# Mutating a nanobody against a Weissella koreensis regulator

The target is a winged helix-turn-helix transcriptional regulator from Weissella koreensis.

Target sequence: MMLNDIGGKIKAASLLTDREFTRRVENKKLSATQLRFLKFIVLNRDNNLTTKQIERASLQGHATVSGVLRRLIRDGYTIESVNIHDRREKFIEPTEKGIQLVVANDKYLEIIDTMMLKDVSEDELDLLNRILDKIVTNLSSQI

Starting nanobody, numbered sequentially rather than by an antibody scheme: QVQLQESGGGLVQPGGSLRLSCAASGTIFSYNLMGWYRQAPGKERELVASIWFDFLYIYAESVEGRFTISRDNVKNTLYLQMNSLKPEDTAMYYCRDQETDSWGQGTQVTVSS

Every structure and binding outcome here is predicted, and none has been measured.

## Y31->F and S50->A

Should the nanobody bind better or worse with Y31->F and S50->A?

Result: Worse; predicted binding drops. Each mutation removes a hydroxyl, and the variant cannot be placed reliably. The contacts do not explain why: Y31 in CDR1 has no consistent partner, and S50 in CDR2 only grazes target N44.

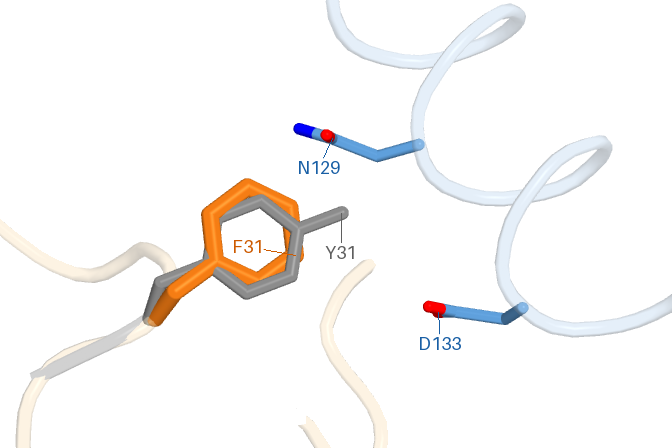
Y31->F overlaid on the earlier pose near target N129 and D133, with the old side chain gray, the new orange and target residues blue. Each close-up shows one of several predicted models, with close polar atoms joined by dashes; some don't hold up in repeat predictions, and the text doesn't count them.

## N32->A, F55->Y, Y57->K and E99->D

Does a variant with N32->A, F55->Y, Y57->K and E99->D outperform the starting design?

Result: It does, in the prediction, and all four carry forward. In CDR3, the shorter D99 keeps the salt bridge to target K39 but leaves L43. The other mutated positions keep their contacts or lack of them. Binder I58 gains target Q53, while binder V74 loses R130. No single mutation can be credited.

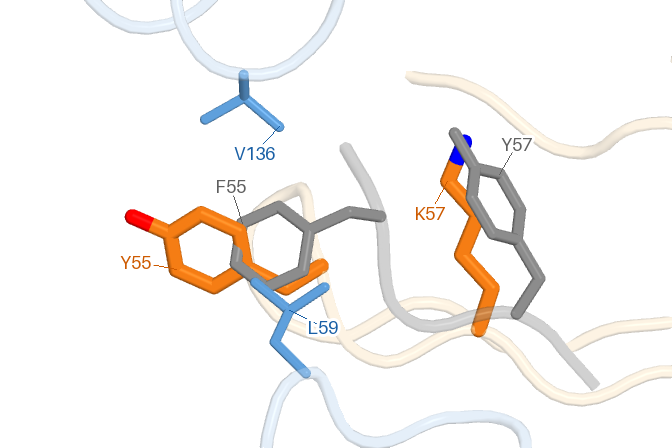
F55->Y and Y57->K, with target L59 and V136.

## W52->L

Does W52->L in CDR2 affect binding?

Result: It seems to: modelled binding improves, and L52 stays. Tryptophan touches target R36, K39, F40 and L109; leucine keeps only K39 and F40. However, binder F53 now reaches R36, the backbone of binder Y31 hydrogen-bonds to K39, and binder D54 and E61 no longer sit near target acids. The smaller side chain may let the nanobody settle more comfortably.

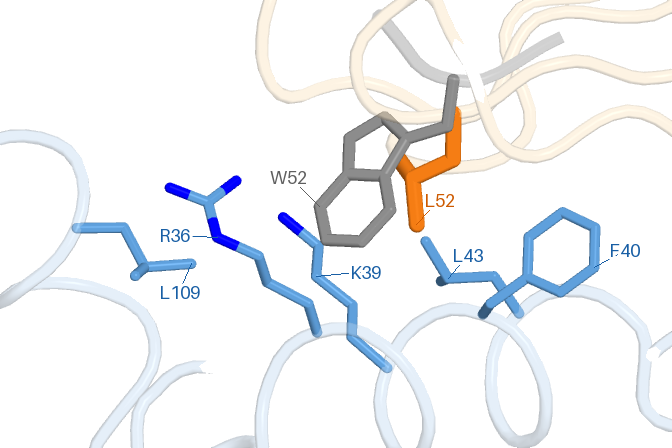
W52->L, with target R36, K39, F40, L43 and L109.

## L56->F and I58->V

Would you expect L56->F and I58->V in CDR2 to loosen the hold?

Result: No, the predicted hold is about the same, and neither is kept. F56 adds target R36 and A57 to leucine's partners F37, F40 and S58. V58, like isoleucine, meets target F40, L49 and Q53.

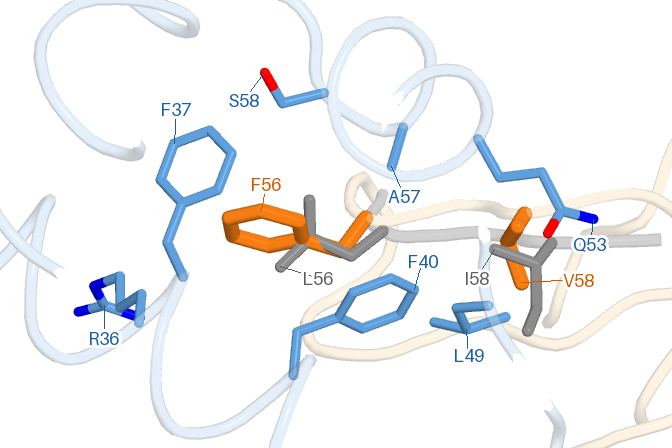
L56->F and I58->V, with target F37, F40, L49, Q53 and neighbors.

## Q98->L

What does Q98->L in CDR3 do to affinity?

Result: Predicted affinity falls sharply. Glutamine rests against target L43 and hydrogen-bonds to its backbone. Leucine's side chain cannot make that bond, and no dependable pose emerges, suggesting that Q98 is a polar anchor.

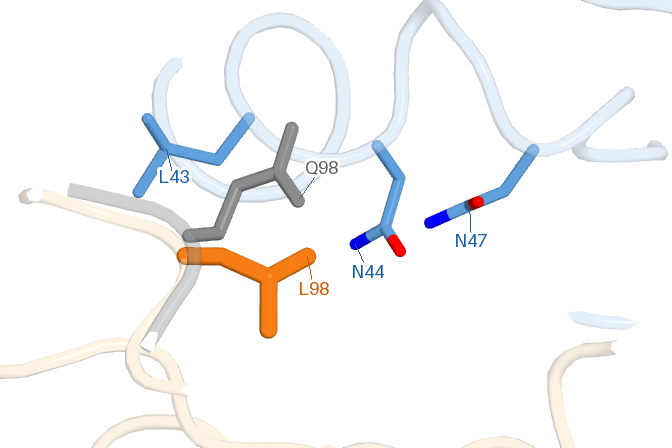
Q98->L, with target L43, N44 and N47.

## I28->M, F53->L, L56->F and D99->Y

Would I28->M, F53->L, L56->F and D99->Y give a stronger or weaker binder?

Result: Much weaker, by prediction, with no trustworthy pose. Beforehand, binder F53 lies against target R36 and L109, whereas I28 and D99 only brush E110 and L43, respectively. Losing the F53 ring may matter, but these mutations cannot be separated.

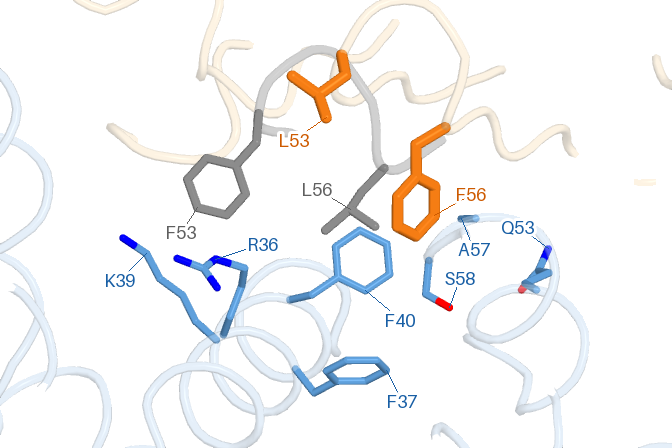
L56->F and F53->L, with target R36, F37, K39, F40 and neighbors.

## L56->F and Q98->L

Is it fair to say that L56->F with Q98->L beats the best design so far?

Result: No; it is predicted to underperform badly. F56 keeps leucine's partners and adds target A57, but L98 merely skims target L43 and N47, without the hydrogen bond. This echoes Q98->L alone.

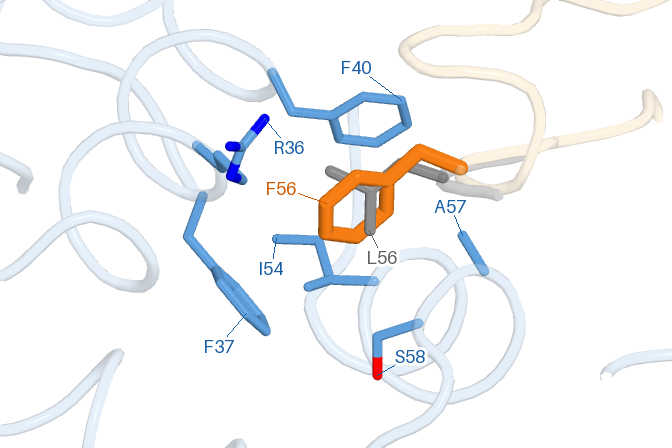
L56->F, with target F37, F40, A57, S58 and neighbors.

## L56->F

Does L56->F by itself change binding?

Result: It doesn't appear to in the model, so L56 stays. The ring again adds target R36 and A57. Leucine may already cover target F37 and F40 well enough.

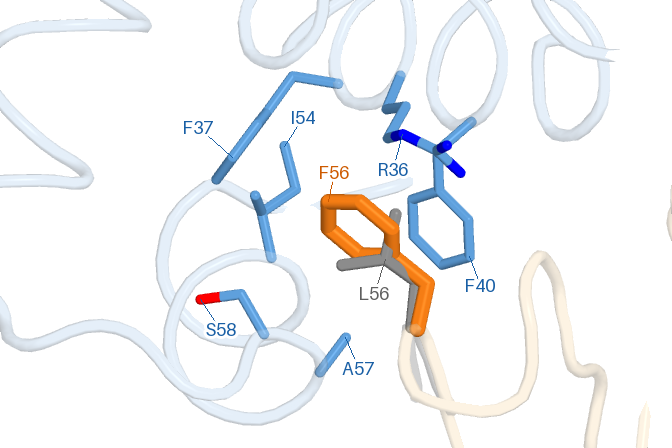
L56->F, with target R36, F37, F40, A57 and neighbors.

## L56->W

Might the bulkier L56->W loosen the grip?

Result: No, the computed grip is about the same, and the mutation is set aside. W56 keeps leucine's partners and adds target A57. Binder R96 gains a salt bridge to target D46, while binder K57 loses a backbone hydrogen bond to A57. The site seems tolerant of large hydrophobic groups.

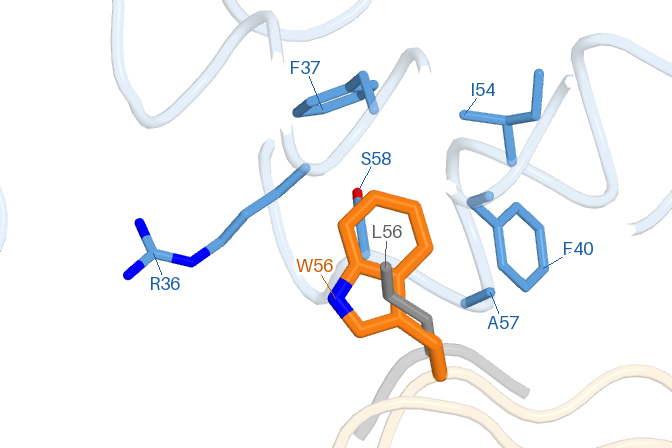
L56->W, with target F37, F40, A57, S58 and neighbors.

## Y31->S, L52->Y, F53->G and Q98->N

How does affinity respond to Y31->S, L52->Y, F53->G and Q98->N?

Result: Predicted affinity decreases greatly, and the pose becomes uncertain. In the best design so far, Y31 lies against target L109, E110 and D113 and hydrogen-bonds to D113. This variant removes that ring and F53's, enlarges L52 and shortens Q98, so blame cannot be assigned.

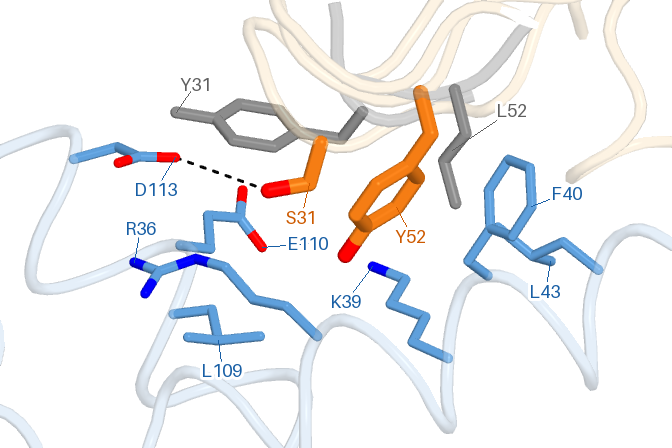
L52->Y and Y31->S, with target K39, F40, L109, D113 and neighbors.

## F29->S and L56->F

With F29->S and L56->F, should binding be better or worse?

Result: Better; predicted binding improves, and both carry forward. F56 again adds target R36 and A57. In the framework, D72 gains a salt bridge to target R130, which V74 also touches, while binder L33 loses target F40 and N44. Since L56->F alone is neutral, F29->S seems to make the difference, perhaps only alongside F56. Neither residue at CDR1 position 29 holds a steady contact, so the effect is probably indirect.

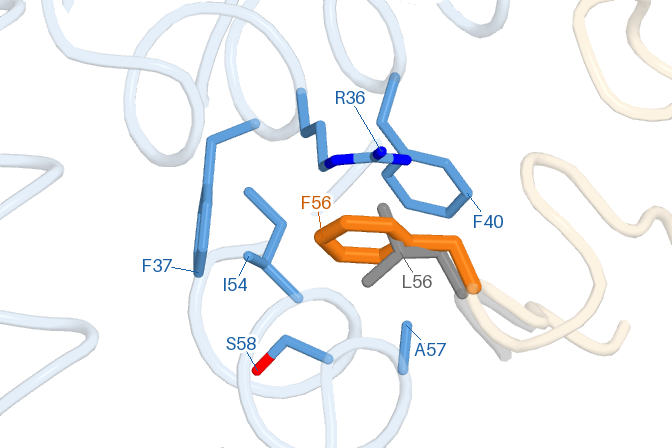
L56->F, with target R36, F37, F40, I54, A57 and S58.

## Y31->S and Q98->L

Do Y31->S and Q98->L together outperform the best design so far?

Result: No; the variant is predicted to fall far short. S31 hydrogen-bonds to target K39 but gives up L109, E110 and D113, while L98 loses the bond to target L43. Both ends of the interface probably suffer.

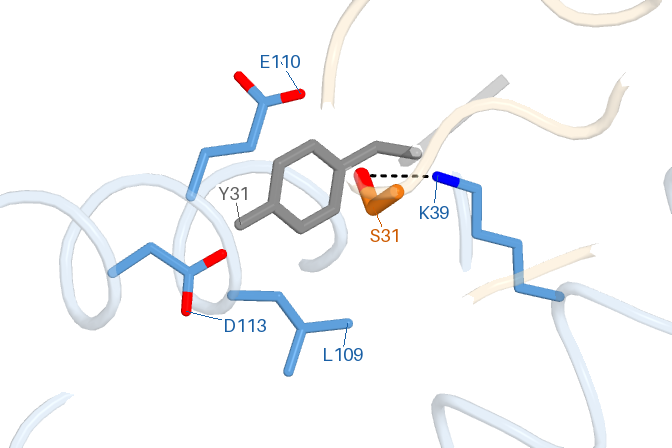
Y31->S, with target K39, L109, E110 and D113.

## Y31->N, F53->W, F56->V and Y59->Q

Do Y31->N, F53->W, F56->V and Y59->Q affect binding?

Result: They seem to: modelled binding weakens greatly, with no reliable pose. Three aromatic rings disappear and F53's grows. Binder Y59 bonds to target Q53 through its backbone, which glutamine could also do, so the other positions are likelier, though unproven, causes.

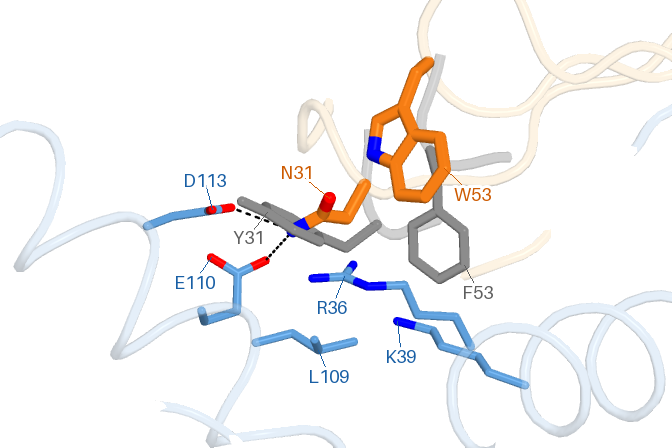
Y31->N and F53->W, with target R36, K39, L109, E110 and D113.

## F53->G and Q98->L

Would you expect F53->G and Q98->L to loosen the hold?

Result: Yes, the predicted hold loosens greatly, and the placement is doubtful. Glycine removes the ring lying against target R36, K39 and L109. But Q98->L is already damaging alone, so F53's contribution remains unknown.

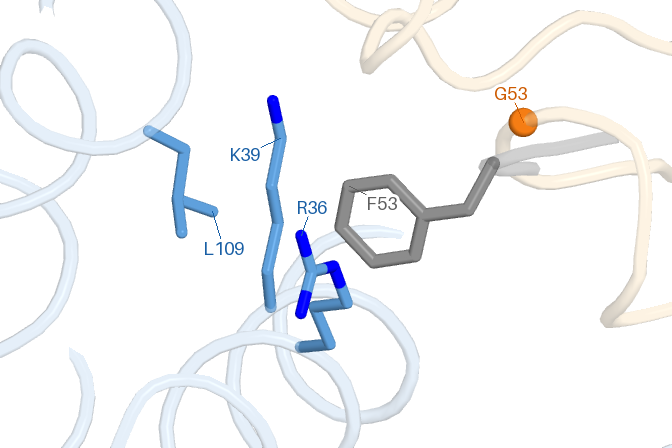
F53->G, with target R36, K39 and L109.

## Y31->S

What effect does Y31->S alone have on affinity?

Result: Computed affinity decreases steeply. Serine keeps the backbone hydrogen bond to target K39 but loses L109, E110 and the bond to D113. The binder's Y59 and D72 also lose their links to target Q53 and R130. Tyrosine apparently supplies both a broad ring and a hydroxyl with enough reach.

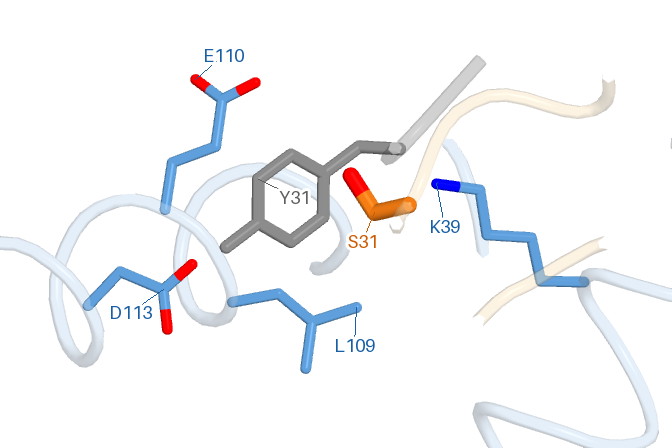
Y31->S, with target K39, L109, E110 and D113.

## What this target wants

The best design overall carries F29->S, N32->A, W52->L, F55->Y, L56->F, Y57->K and E99->D. It is predicted to bind far better than the start, with a confidently modelled interface.

Final sequence: QVQLQESGGGLVQPGGSLRLSCAASGTISSYALMGWYRQAPGKERELVASILFDYFKIYAESVEGRFTISRDNVKNTLYLQMNSLKPEDTAMYYCRDQDTDSWGQGTQVTVSS

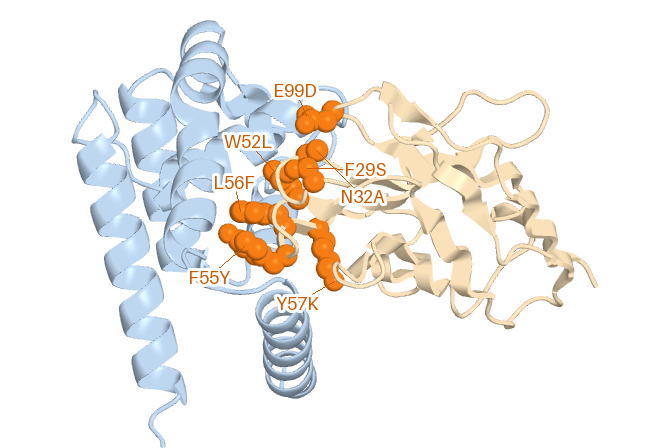
The final complex, target pale blue and binder pale orange, with mutated side chains as orange spheres.

The predictions favor a hydrophobic CDR2 covering the target helix that bears R36, F37, K39 and F40. Binder position 52 does better with leucine than tryptophan, while 56 accepts leucine, phenylalanine or tryptophan. F53 and I58 extend this patch, though neither is mutated alone.

Around it, the predictions favor two anchors: binder Y31, reaching target L109, E110 and D113, and binder Q98, bonding to the target's L43 backbone. Serine at 29 appears helpful, and binder D72 pairs with target R130. They argue against shrinking Y31 to serine or replacing the Q98 amide with leucine, and suggest that extra bulk at 56 gains little by itself.